# Reading a minibinder's interface with a GntR-type protein, one mutation at a time

The target is a bacterial protein containing a GntR-type helix-turn-helix domain, a fold commonly found in transcriptional regulators. The site is a mostly helical surface in the C-terminal part of the chain, rich in charged and polar side chains.

Target sequence: MATLFKLEKRLTLVDQVANQLREAITSGRLKSGDRLIEADIAKSMQIGRNAVREAIRYMEKEGLVTTTPFKGAHVTIPNIDEIDQMFEVMSGLEGMCARLAAQKMTNQGLKKIECLHAELENHYAEKDPKAYLKINWQFHEYIQELSKNKVLSEVTSGLRQKTLLYDRRQLYQPNRFNASMQEHRKILAAFRKKDPDLAEQMMKNHLLQQGKALVKSYKSEDGN

The starting design was a 63-residue minibinder: SSEDERLIRELERIIESGFANGLSASEVLDRVFAKLGGDHERYIKFGDAIAAAMRRFRARYQR

Every structure and outcome here was computed, and binding was never measured.

The starting design met the target with two helices. From binder helix 2, S26 touched target E114, L29 rested on A118, and D30 and F33 reached R192. Binder helix 3 ran from H40, beside target A189, through Y43, I44 and D48, all in contact with R185, to R55 near E126. Each candidate was a single mutation of the best design so far and was compared with it.

## 1. F33Y

The first candidate put F33Y in binder helix 2 and underperformed the starting design in silico by a wide margin. The phenylalanine had lain against target L188 and R192, whereas the tyrosine kept only R192. Elsewhere, binder R58 gained a hydrogen bond to target N122, but the salt bridge from binder D30 to R192 disappeared, as did the packing of binder D48 on Y124 and A51 on E121. Such scattered changes suggest that the added hydroxyl shifted the whole binder. F33 stayed.

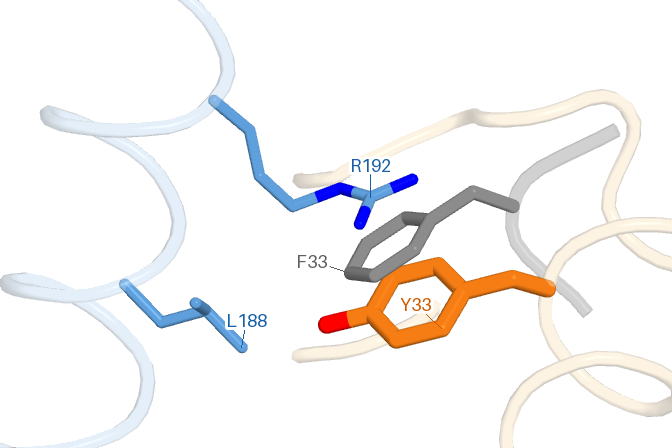
F33Y beside target L188 and R192, with the old side chain in gray, the new one in orange and target residues in blue. Here and below, any dashes link polar atoms that lie close in one sampled model; only those that persist from model to model count as bonds in the text.

## 2. A51L

With A51L, in helix 3, predicted binding was much weaker. The alanine's methyl group had sat against target E121, and with leucine there the binder could not be placed reliably. An alanine that touches the target often marks a close approach between helices, so the larger side chain may have held them apart.

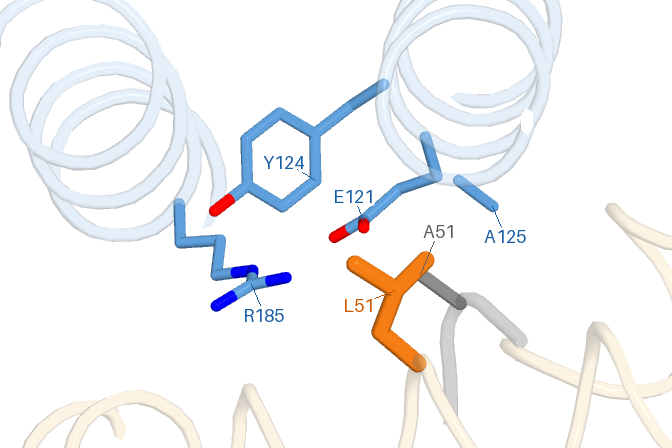
A51L with target E121, Y124, A125 and R185.

## 3. Y43L

Y43L, also in helix 3, underperformed badly in silico. The tyrosine had done two jobs, hydrogen bonding to target H117 and E121 while leaning on R185. Leucine has neither the hydroxyl nor the flat ring, and no trustworthy complex emerged. Since both features went at once, this candidate could not show which mattered more.

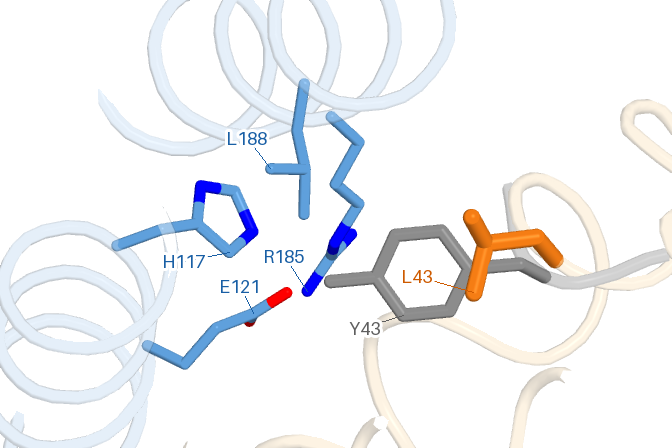
Y43L laid onto the earlier design's pose, near target H117, E121, R185 and L188.

## 4. H40F

Predicted binding fell sharply with H40F. Early in helix 3, the histidine had nestled against target A189, R192 and K193. Phenylalanine kept an aromatic ring but added a little bulk and removed the polar nitrogens, perhaps a poor trade beside charged side chains. The binder's position became uncertain.

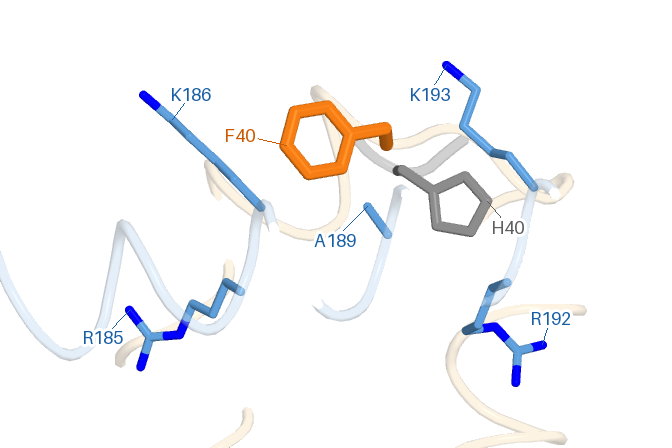
H40F laid onto the earlier design's pose, near target R185, K186, A189, R192 and K193.

## 5. H40Y

The next candidate, H40Y, fell far short of the starting design in silico. Tyrosine offered a polar group, but at the tip of a longer, largely hydrophobic side chain. No dependable arrangement replaced the histidine's contacts with target A189, R192 and K193, so a hydroxyl was apparently not enough to make a six-membered ring suit this spot.

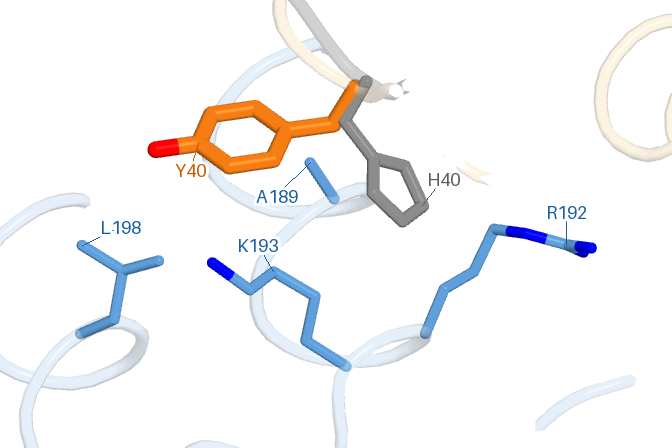
H40Y with target A189, R192, K193 and L198.

## 6. D48I

D48I, in the middle of helix 3, made predicted binding far weaker. The aspartate had formed a salt bridge with target R185, hydrogen bonded to Y124 and N178, and pressed against Y124 as well. An isoleucine side chain can make none of those polar bonds, which probably explains why the binder found no convincing position.

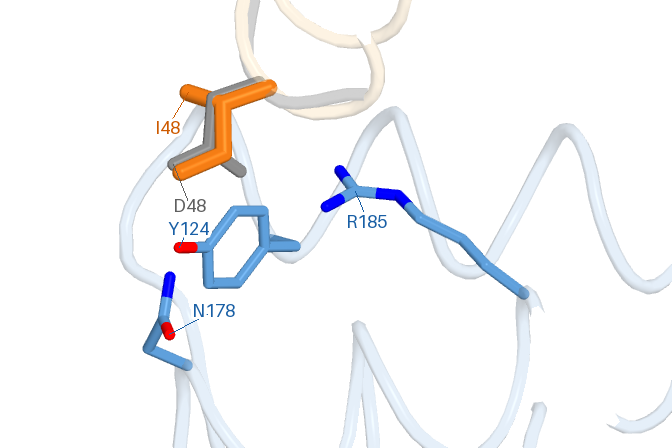
D48I laid onto the earlier design's pose, near target Y124, N178 and R185.

## 7. D48M

Methionine at the same position, D48M, underperformed heavily in silico. It is unbranched and flexible, so it might have coped if isoleucine's shape had been the only problem, yet the complex was again poorly defined. The likelier cause of both results was the missing carboxylate, which had partnered target Y124, N178 and R185 together.

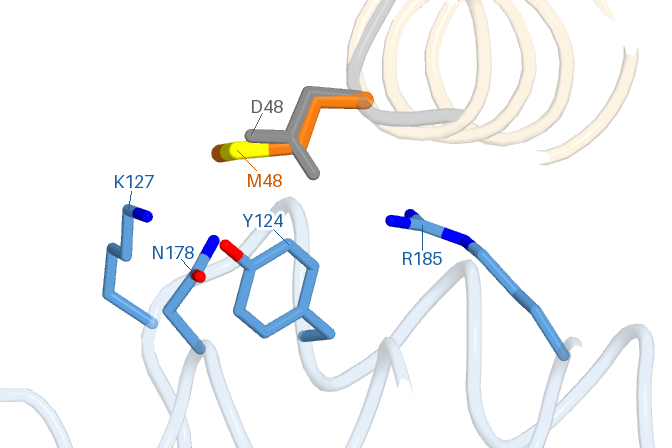
D48M laid onto the earlier design's pose, near target Y124, K127, N178 and R185.

## 8. I44S

For I44S, in helix 3, predicted binding was considerably weaker. The isoleucine had lain across target R185 and K186. Although these residues end in charges, their hydrocarbon stems offer a surface for nonpolar packing. Serine was probably too small and polar to cover it, and the variant had no reliable placement. The starting design remained the best design so far.

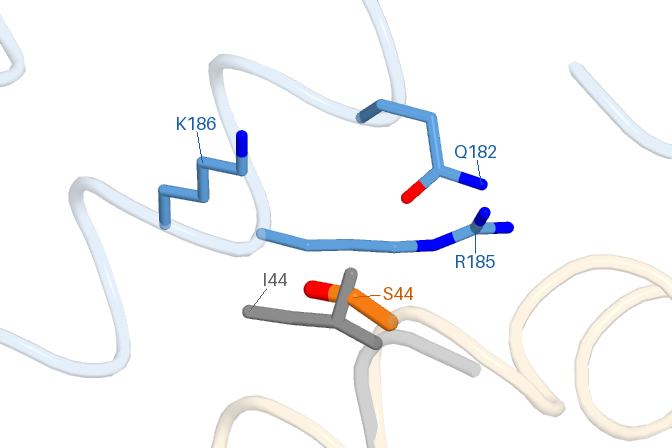
I44S with target Q182, R185 and K186.

## 9. S26K

S26K, in helix 2, outperformed the starting design in silico. The serine had touched target E114, while the longer lysine lay along C115 and A118. Its positive charge may also have suited the nearby glutamates, though it made no salt bridge.

The interface adjusted around it. Binder A25 met target N122, L29 reached E121, and A51 moved from E121 to Y124. Binder D30 lost its salt bridge to R192, and R55 stopped packing against E126, so neither contact appeared essential. This became the best design so far, and K26 was carried forward.

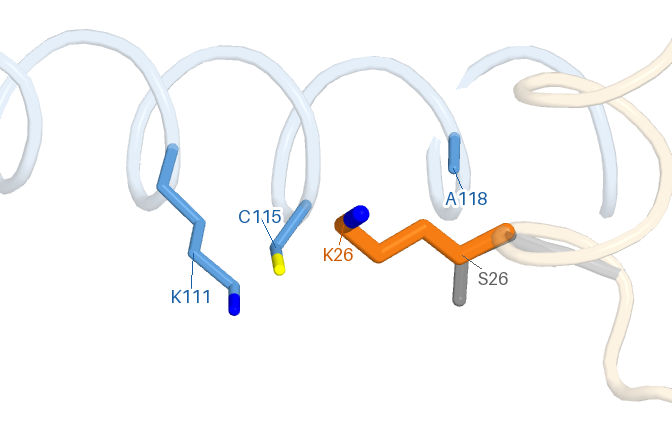
S26K with the old binder laid onto the new pose, near target K111, C115 and A118.

## 10. K26Q

Changing that lysine to glutamine, K26Q, gave weaker predicted binding. Glutamine touched the same target residues, C115 and A118, so the contacts alone did not explain the drop. The loss of positive charge near target E114 and E119 was a plausible reason, as was the shorter hydrocarbon stem. Lysine was retained.

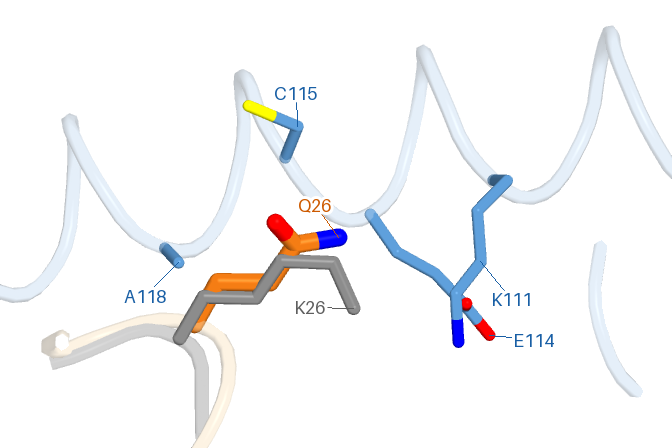
K26Q with target K111, E114, C115 and A118.

## 11. I44W

In silico, I44W greatly underperformed the best design so far. In that design, the isoleucine rested on target R185 and K186 and also took part in a backbone hydrogen bond with Q182. With tryptophan, the binding mode became unclear. Read alongside the serine result, this suggested a need for a medium-sized nonpolar side chain, enough to cover the stems without crowding them.

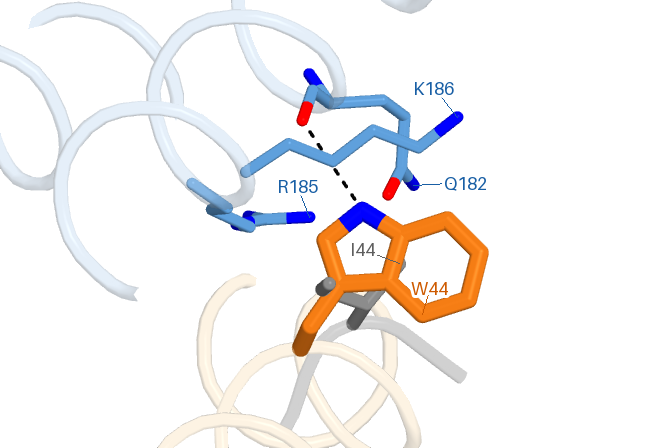
I44W with target Q182, R185 and K186.

## 12. H40I

H40I left predicted binding much weaker. The histidine had still been touching target A189, R192 and K193, and the isoleucine variant yielded no credible complex. Isoleucine has no ring, so aromatic bulk could not be the whole story at position 40. What the three replacements tried up to then shared was a more hydrophobic character than histidine.

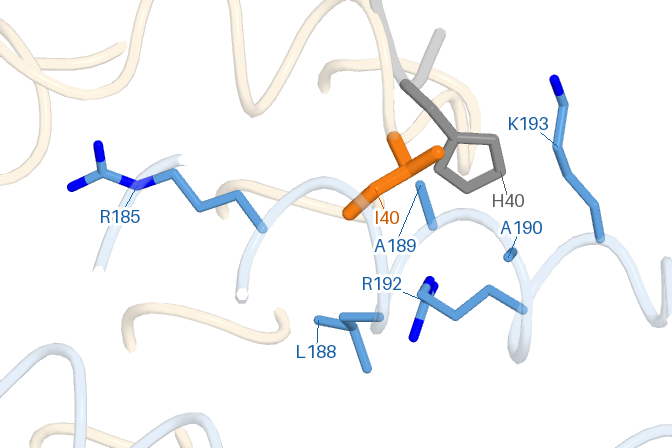
H40I laid onto the earlier design's pose, near target R185, L188, A189, A190, R192 and K193.

## 13. Y43F

Removing just a hydroxyl, Y43F, caused a steep fall in predicted binding. The ring that had leaned on target R185 was still available, but the group that bonded to H117 and E121 was gone, and the binder could no longer be positioned with confidence. This was a cleaner test than leucine, and it pointed to those hydrogen bonds as a key part of the tyrosine's role.

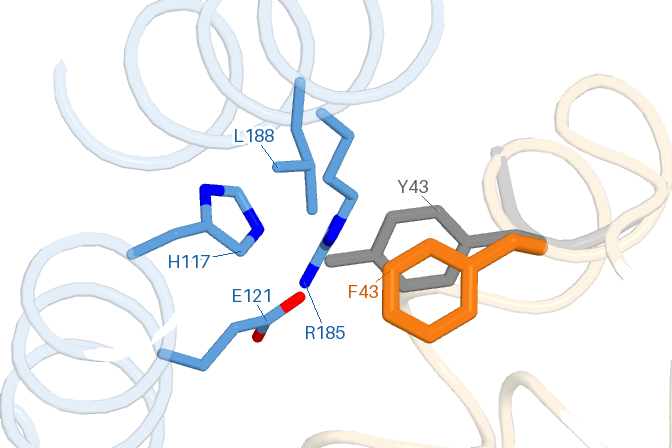
Y43F laid onto the earlier design's pose, near target H117, E121, R185 and L188.

## 14. H40N

The H40N candidate outperformed the best design so far in silico. Asparagine kept the contact with target A189 and gave up those with R192 and K193, so additional contacts at this position did not account for the gain. A small polar amide may simply have fitted more comfortably beside those charged residues, a reading consistent with the phenylalanine, tyrosine and isoleucine results. N40 was carried forward together with K26.

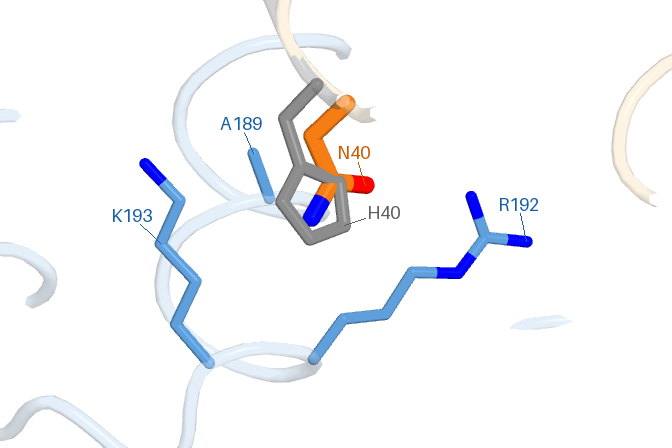
H40N with target A189, R192 and K193.

## 15. R55K

Predicted binding was weaker with R55K, toward the far end of helix 3. The arginine had rested on target A125 and hydrogen bonded to the backbone of A125 and E126. Lysine preserved the charge and the A125 packing but lost those bonds. Arginine's longer reach and broad guanidinium group seemed to matter beyond charge alone, and R55 stayed.

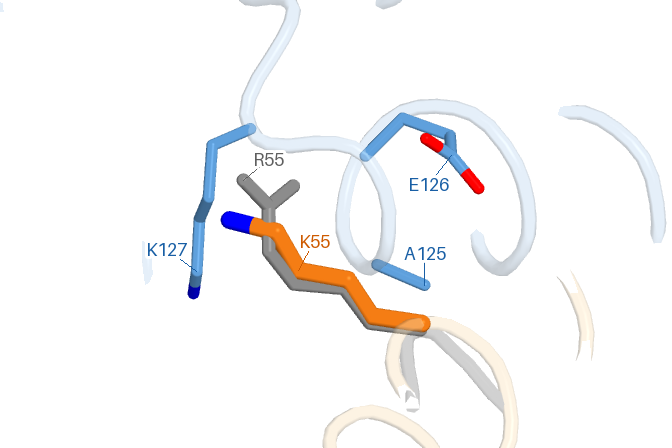
R55K with target A125, E126 and K127.

## 16. F33W

F33W underperformed in silico, and by a lot. By this stage the phenylalanine touched only target R192; tryptophan reached L188 too, and binder N40 picked up R192. Farther away, however, binder I44 lost its backbone hydrogen bond with Q182, and R55 lost its bonds to the A125 and E126 backbone. As with tyrosine, a larger side chain here appeared to disturb the seating of helix 3, outweighing any local gain.

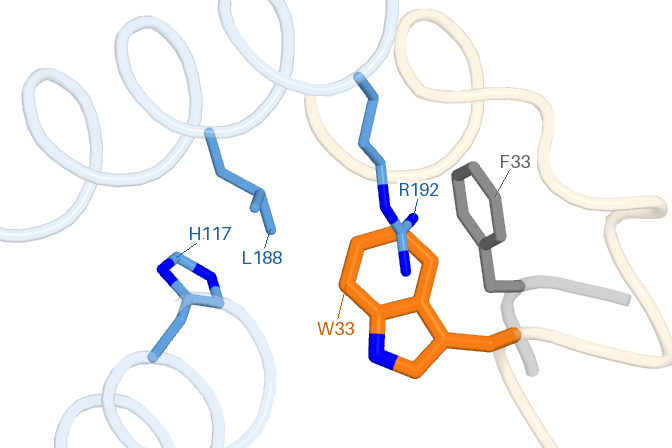
F33W with target H117, L188 and R192.

## 17. A51R

With A51R, predicted binding was far weaker. The alanine now sat snugly against target Y124 and A125. Arginine might in principle have paired with nearby E121, but no well-defined complex formed. Hydrophobic leucine and charged arginine had thus fared alike, making lack of room the simplest explanation.

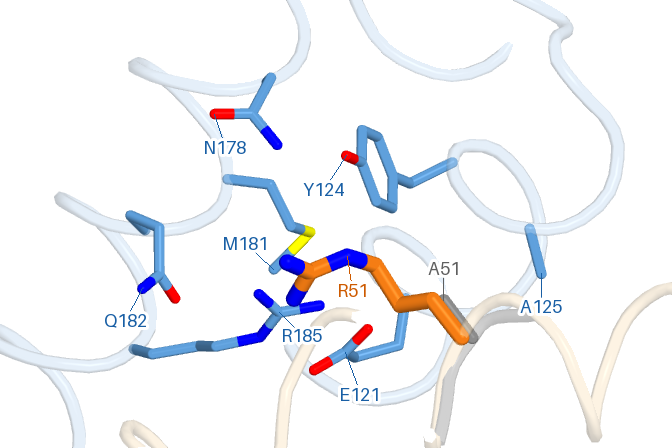
A51R laid onto the earlier design's pose, near target E121, Y124, A125, N178, M181, Q182 and R185.

## 18. K26D

K26D substantially underperformed the best design so far in silico. It replaced the long, positive side chain lying on target C115 and A118 with a short, negative one, and the binder's placement became unreliable. Repulsion from target E114 and E119 would fit the trend, with lysine ahead of neutral glutamine and far ahead of aspartate. Length changed too, however, so charge was not isolated.

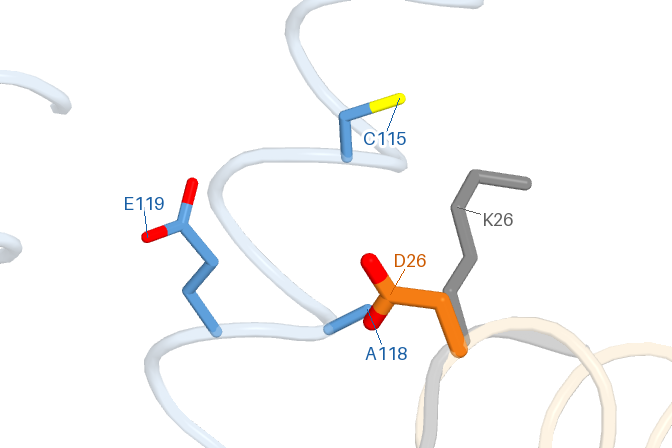
K26D laid onto the earlier design's pose, near target C115, A118 and E119.

## What the target wants from a binder

The best design overall was candidate 14, carrying S26K and H40N. Its predicted binding was much stronger than that of the starting design, and its interface was modelled with confidence.

Final sequence: SSEDERLIRELERIIESGFANGLSAKEVLDRVFAKLGGDNERYIKFGDAIAAAMRRFRARYQR

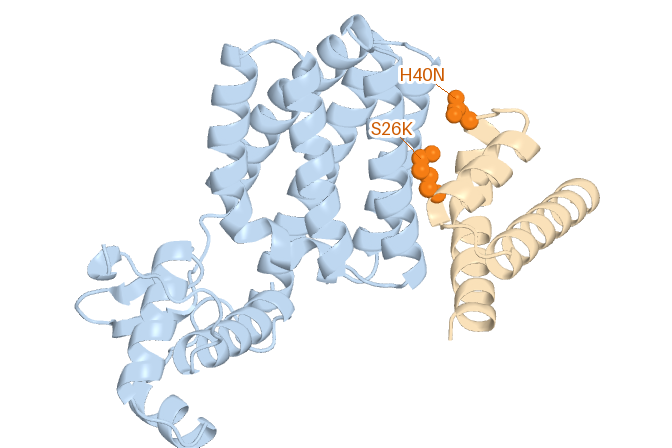
The final complex, with the target in pale blue, the binder in pale orange and the side chains that differ from the start as orange spheres.

The predictions favor a binder whose helix 3 gathers around target R185. That means aspartate at binder position 48 to bond with Y124, N178 and R185, tyrosine at 43 with its hydroxyl on H117 and E121, and a medium-sized nonpolar residue such as isoleucine at 44 across R185 and K186. Binder G47 adds a backbone hydrogen bond with R185, though it was never varied.

Around that core, they favor a small alanine at 51 against target Y124 and A125, arginine at 55 for the A125 and E126 backbone, and a compact polar asparagine at 40 beside A189. On helix 2, the preferred residues are phenylalanine at 33 against R192 and a long, positive lysine at 26 along C115 and A118.

The changes to avoid, by these predictions, are extra bulk at 33 or 51, a tiny or very large side chain at 44, hydrophobic replacements at 40 or 48, loss of the hydroxyl at 43, and aspartate at 26. On this charged surface, the modelled interface rewards well-placed polar groups and a close fit over added hydrophobic bulk.